A binder for this site on the ribosomal-protein-S18p-alanine acetyltransferase from Marinilactibacillus had to satisfy mixed chemistry. Acidic side chains on the target's strands needed polar partners, while nearby aromatic and aliphatic groups offered surface to bury, and its loops exposed backbone for hydrogen bonding. All structures and binding outcomes here were computed rather than measured.

Target sequence: MKKYNASDITYRLLEEQEEVSQQLYDLSNESFEYGSPWTIKQFQETLNLPNLFYLIAEDKGKLIGFLSGSMIAFPAGALVESEAEVYNLVVGNDYKRRGIALRLIEEAKKVMLSRKITELFLEVRISNKPAILLYKKANFQPVGVRSKYYSNPKEDAIVLKCVL

Starting minibinder, 81 residues: MLSVELAARLERTELGRKVLRAILRYAMHKPDGRGTAATAIEELRAIRRDGDRAEFRAEVEFARENAPDEDLREILEAVLE

Here is the predicted structure of the unmutated complex.
Amino acid sequence: MKKYNASDITYRLLEEQEEVSQQLYDLSNESFEYGSPWTIKQFQETLNLPNLFYLIAEDKGKLIGFLSGSMIAFPAGALVESEAEVYNLVVGNDYKRRGIALRLIEEAKKVMLSRKITELFLEVRISNKPAILLYKKANFQPVGVRSKYYSNPKEDAIVLKCVL
Amino acid sequence: MLSVELAARLERTELGRKVLRAILRYAMHKPDGRGTAATAIEELRAIRRDGDRAEFRAEVEFARENAPDEDLREILEAVLE
């Protein structure tokens, strides 16, 4: 394992054989206002898809944060047009304000660069100022708005892009 | 949910990759209240407009036959003629 400087927090790409769907669910359930939007089965299903990835943060083996997203590539020639998206970025309530969210983004960028992906996209609620500031700090720039993209409540999304 | 076979089929071409991306975004965003059917239809219609129409139809028909839920199936049907 890599260095545990200052926090004992480790960051790594989740491997195919790992059975962490319950832990992903539990963390999501505590982090979203109305509980996890995804079921344990839905997490299980996404862990099996090669287009999807999870980067996880752990504190002494306890899952305390994750970033999920997709990378879509071709067997040949994919290098030029490959792009990635971030779907979710979750940090446990007791672990917020420690730079973990930013570190998850930075580790994801390393993975994407190693896969020759040059652009990273995401959407965020226009009202989510803390997340927008975080993504700006991570070198994302606004590139569009999706009208009424979110529901419950309805809200516009800002589309953000980072060139890697 | 989304099958490995569907993903593998769509990844074979640039057009299929674009269709797969639209499908994944819809599927992964829908449970947490992100994305609308209208947004997904707009993305797919842009792919249809900009790409080979016969290839688009073949890929979207395959995805429809393998759609994991009826909302996605309806989206895919809406972009077929």

The binder met the site mainly through its second helix and the start of its third. Each design was made from the baseline, the best sequence so far, and compared with it. Edits always refer to binder residues.

## Design 1: L2K, R25V and G33A

With L2K, R25V and G33A, the design ranked far worse and had no reliable pose. Binder L2 had packed on target L49, binder R25 had formed salt bridges with target E85 and E123, and the G33 loop had hydrogen bonded to target S151. Adding charge beside a leucine, removing it beside glutamates or restricting a glycine could each have hurt.

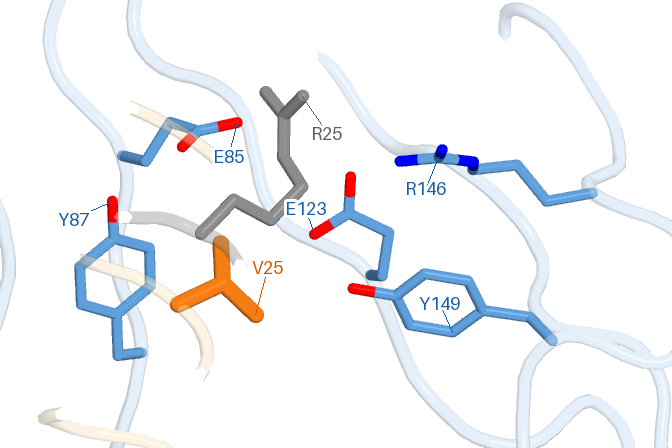
R25V near target E85, E123 and R146, with the old side chain gray, the new one orange and target residues blue. The close-ups each come from a single predicted structure, whose polar contacts are dashed; the discussion ignores those that don't recur across predictions.

## Design 2: H29L and R34F

H29L and R34F lowered predicted affinity. In the binder's second helix, H29 had hydrogen bonded to target Y149; in its third, R34 had bonded to target N88 and the Y87 backbone. Neither hydrophobic side chain could supply those bonds, a possible explanation, although the new pose was too uncertain to confirm it.

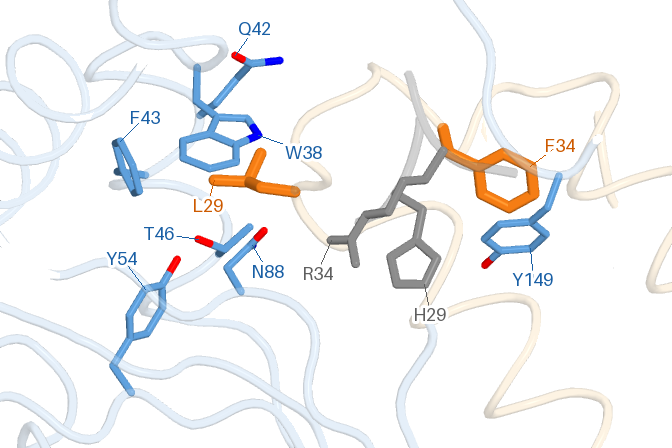
R34F and H29L among target residues including W38, N88 and Y149.

## Design 3: E11Q and D50E

After E11Q and D50E, the ranking was about the same. Glutamine in the first helix kept the hydrogen bond to target N51, which evidently needed no charge. Binder position 50 made no lasting contact with either side chain. The baseline stayed.

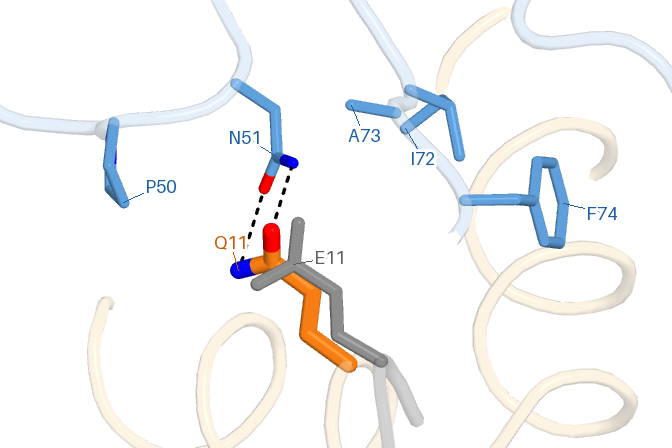
E11Q near target P50 and N51.

## Design 4: L20M, M28R and R34F

Combining L20M, M28R and R34F made the modelled interaction far weaker, leaving its geometry unresolved. Binder L20 had only grazed the target, but M28 had nestled against target W38, T46, L52 and Y87. Burying arginine there would plausibly be costly, though the removal of binder R34's side-chain hydrogen bonds could also have contributed.

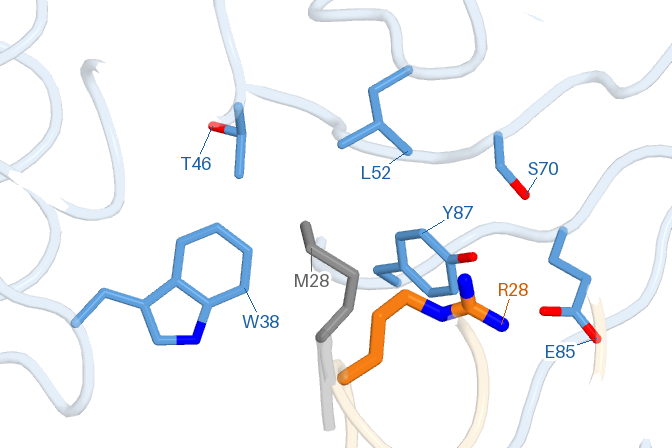
M28R, laid onto the earlier pose, with target W38, T46, L52 and Y87.

## Design 5: M1R, R17S and M28S

The design carrying M1R, R17S and M28S ranked worse. Binder M1 had rested on target E45, and binder R17 on target I72 and F74. Serine was probably too short to replace the packing of either R17 or M28, but without a dependable pose the effects could not be separated.

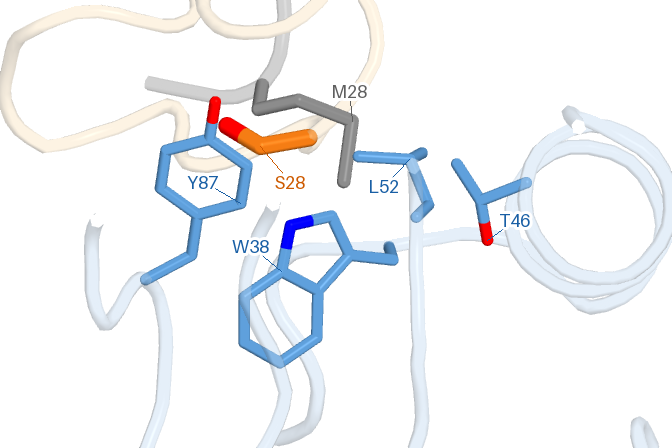
M28S beside target W38, T46, L52 and Y87.

## Design 6: L2I

L2I alone raised predicted affinity and became the baseline. In the binder's N-terminal loop, leucine had packed on target L49, whereas isoleucine only brushed it. The side chain remained hydrophobic, but the contacts did not explain the gain.

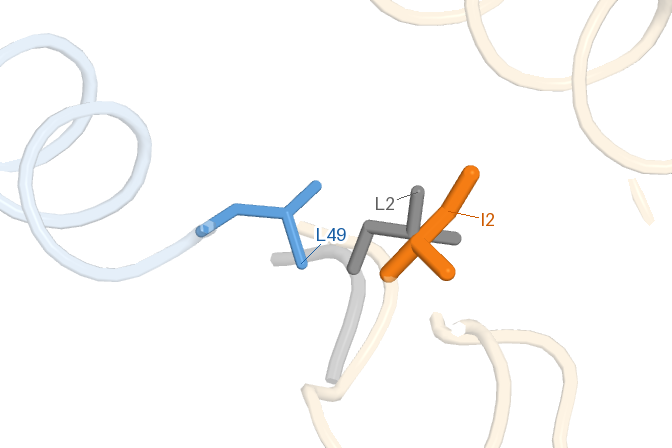
L2I beside target L49.

## Design 7: T36P

With T36P, the modelled interaction got weaker. Proline packed on target Y149, as threonine had, near the start of the third helix. However, binder G33 lost its backbone bond to target S151, and binder R34 lost its bonds to target Y87 and N88. Proline's rigid ring probably shifted these neighbours, with nothing in this sequence to compensate.

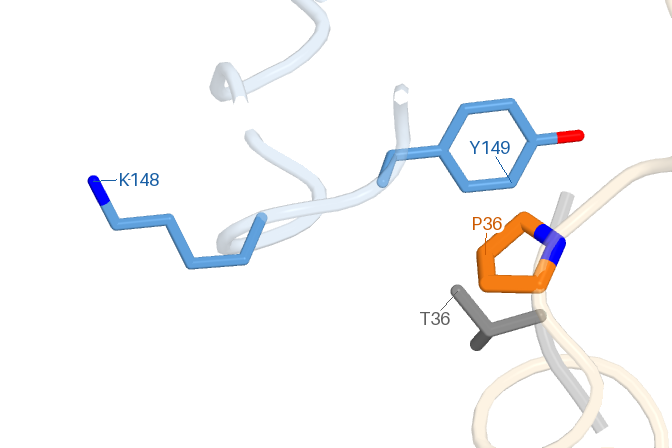
T36P near target K148 and Y149.

## Design 8: H29S and P31S

H29S with P31S ranked worse. Binder position 29 gave up its packing on target Y87 and hydrogen bond to target Y149, while position 31 went from packing on target W38 to glancing contacts. Binder R34 also lost its bond to target N88. The serines seemed too small to cover these aromatic surfaces, though neither was tested alone here.

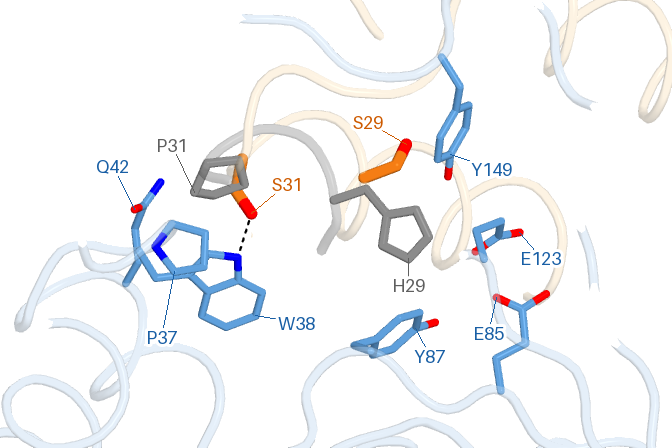
P31S and H29S with target P37, W38, Y87 and Y149.

## Design 9: I2V, E14Q and R17Q

Predicted affinity was lower with I2V, E14Q and R17Q. Valine still skimmed target L49, and both glutamines in the second helix still lay on target F74. Binder position 14 lost target V80, and binder L20 lost target I72, although binder M1 gained target T46. Thinner coverage of the hydrophobic patch may have outweighed that gain.

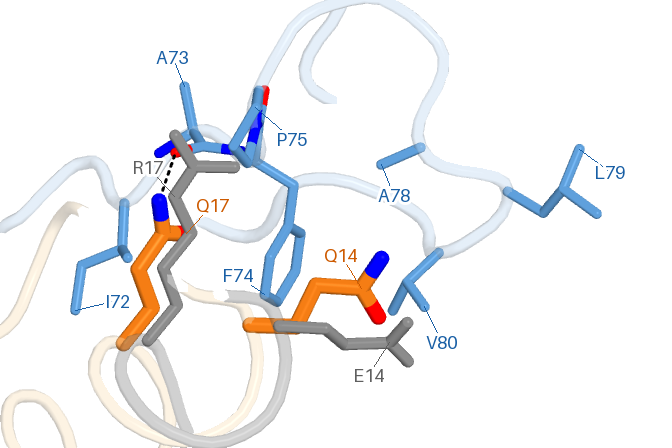
R17Q and E14Q near target I72, F74 and V80.

## Design 10: R21K, A27L and A38R

R21K, A27L and A38R together strengthened the modelled interaction, and all were carried forward. Lysine preserved the salt bridge to target E83 and packing on target I72, while binder position 27 stayed out of steady contact. In the third helix, arginine reached the backbone of target S147, which alanine could not do. Binder M1 also gained packing on target L52. These additions were plausible contributors, but no edit was isolated.

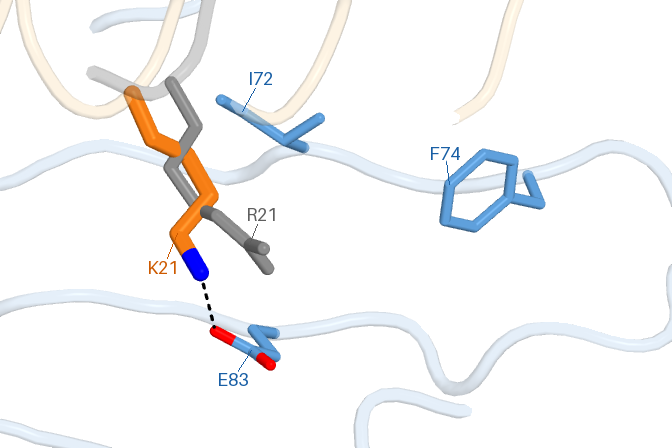
R21K with target I72, F74 and E83.

## Design 11: M1G

The single edit M1G ranked far worse. The binder's terminal methionine had spread across target E45, L49 and L52; glycine kept only a faint contact with E45. A long, flexible nonpolar side chain apparently mattered for covering those leucines, even from the very end of the chain.

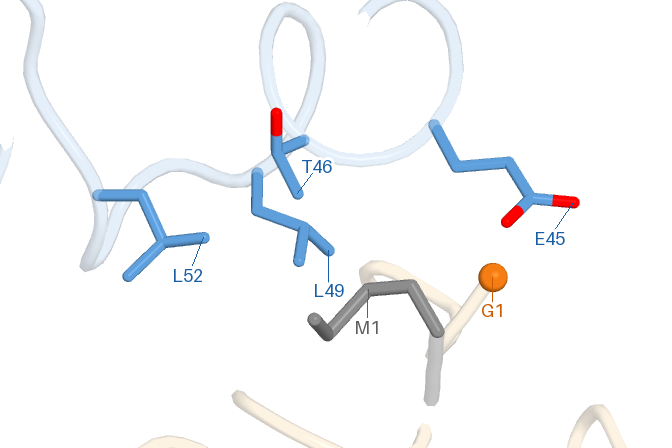
M1G beside target E45, T46, L49 and L52.

## Design 12: D32Y and T36P

Pairing D32Y with T36P gave higher predicted affinity, and both entered the baseline. At the end of the second helix, aspartate had packed only on target P37. Tyrosine kept that contact, added packing on target Y150, and hydrogen bonded to target N88 and the S151 backbone. Proline packed on target Y149, which threonine had only grazed in this baseline, and binder H29 gained contact with target E123.

T36P alone had cost bonds to target N88 and S151 in design 7. Tyrosine now engaged those same partners, which suggested why proline could be accommodated here.

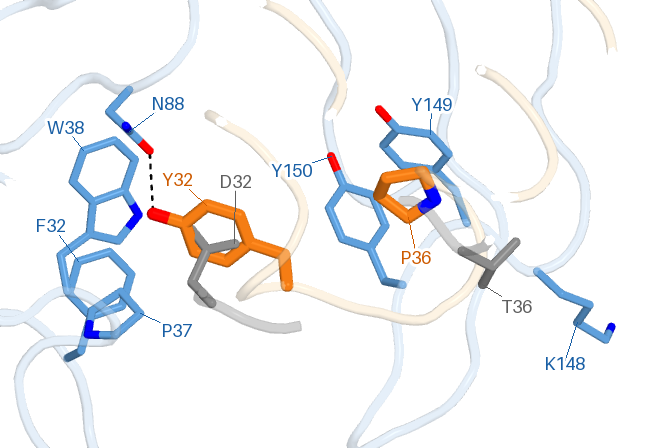
D32Y and T36P with target P37, N88, Y149 and Y150.

## Design 13: P31S

On its own, P31S made predicted affinity far lower. Binder P31 had packed against target P37 and W38, whereas serine held no steady contact. The pose shifted, bringing binder E14 and R17 against target L79 and A78, respectively, while binder M1 lost its packing. Proline's ring appeared to help seat the binder in this sequence.

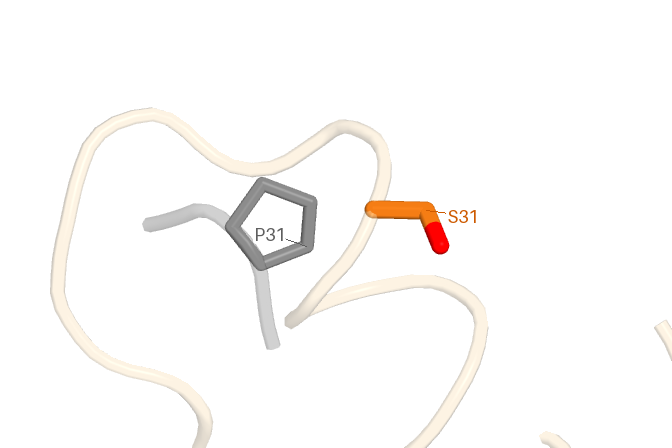
P31S, with the old binder laid onto the new pose and no target residue close enough to draw.

## Design 14: K21R, A22V and P31S

When K21R and A22V accompanied P31S, predicted affinity was essentially unchanged, so the baseline stayed. Arginine kept the salt bridge to target E83 and added packing on target I72; valine made no steady contact. Serine lightly touched target P37, W38 and Q42. Binder Y32 exchanged its N88 hydrogen bond and Y150 packing on the target for packing on W38 and N88. The accompanying edits apparently offset the loss of proline, though their shares were unclear.

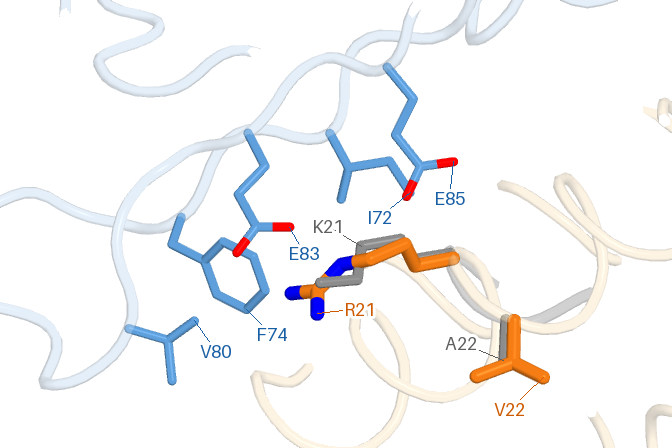
K21R and A22V near target I72, F74 and E83.

## Design 15: E65A

E65A left the ranking about where it was and was not kept. This position in the binder's fourth helix had no steady target contact before or after, consistent with its charge contributing little.

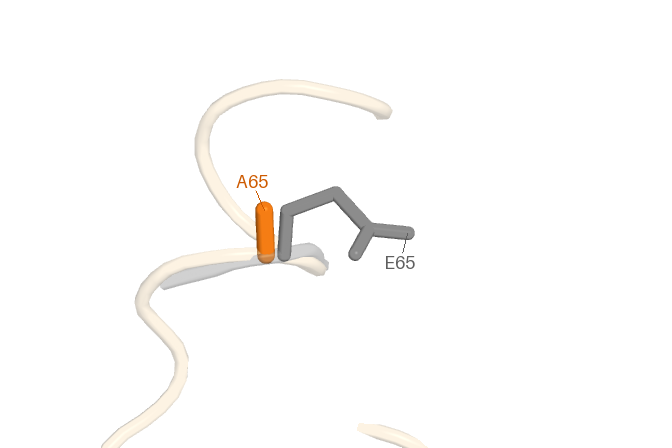
E65A, with no target residue close enough to draw.

## Design 16: Y32V

The modelled interaction became far weaker with Y32V, and the binder could not be placed confidently. Valine lacked the aromatic ring and hydroxyl of binder Y32, which had engaged target P37, Y150 and N88. This single edit supported a major role for tyrosine, without distinguishing packing from hydrogen bonding.

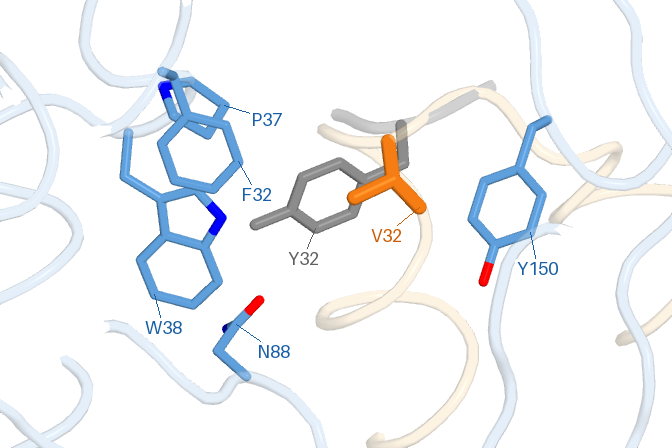
Y32V, laid onto the earlier pose, with target P37, N88 and Y150.

## Design 17: P31V

P31V ranked far worse. Valine still packed on target W38, but exchanged target P37 for T46 and L49 as the pose shifted. Binder M1 lost target E45 and L52, and binder I2 lost target L49. Hydrophobicity alone was seemingly insufficient; proline's shape or backbone constraint probably helped position the binder.

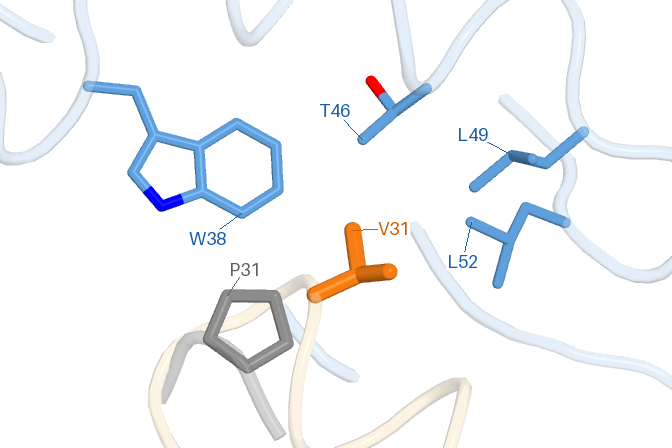
P31V, with the old binder laid onto the new pose, near target W38, T46, L49 and L52.

## What the predictions favored

The best sequence was design 12, carrying L2I, R21K, A27L, D32Y, T36P and A38R. It ranked far better than the start and had a confidently predicted interface.

Final sequence: MISVELAARLERTELGRKVLKAILRYLMHKPYGRGPARTAIEELRAIRRDGDRAEFRAEVEFARENAPDEDLREILEAVLE

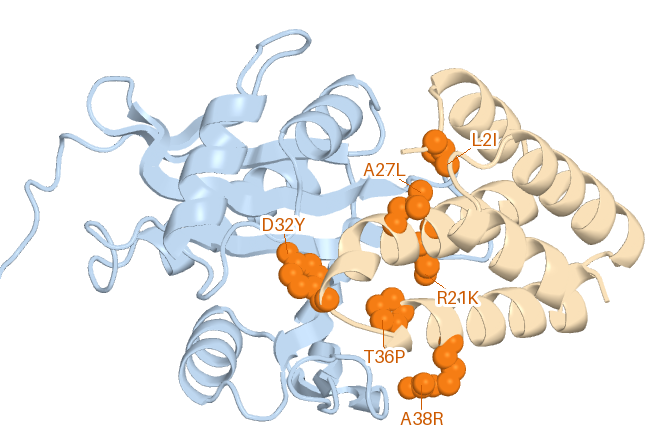
The final complex, with the target pale blue, the binder pale orange and side chains that differ from the start as orange spheres.

The clearest preferences came from single edits. The predictions favored a long nonpolar methionine at binder position 1 over target L49 and L52, with isoleucine beside it. They favored proline at binder position 31 against target P37 and W38, and tyrosine at binder position 32, combining aromatic packing with a hydrogen bond to target N88.

Grouped edits gave softer support for other binder positions: a positive charge at 25 facing target E85 and E123, a hydrophobic side chain at 28, and a polar ring at 29 against target Y149. Long side chains at binder positions 14 and 17 covered the patch around target F74, lysine or arginine at 21 paired with target E83, and arginine at 38 reached target backbone.

The predictions argued against stripping the side chain from binder position 1, placing valine at 31 or 32, or introducing serine at 31 or proline at 36 without compensating edits. Overall, they favored covering the target's hydrophobic patches while keeping partners for its glutamates and loop backbone.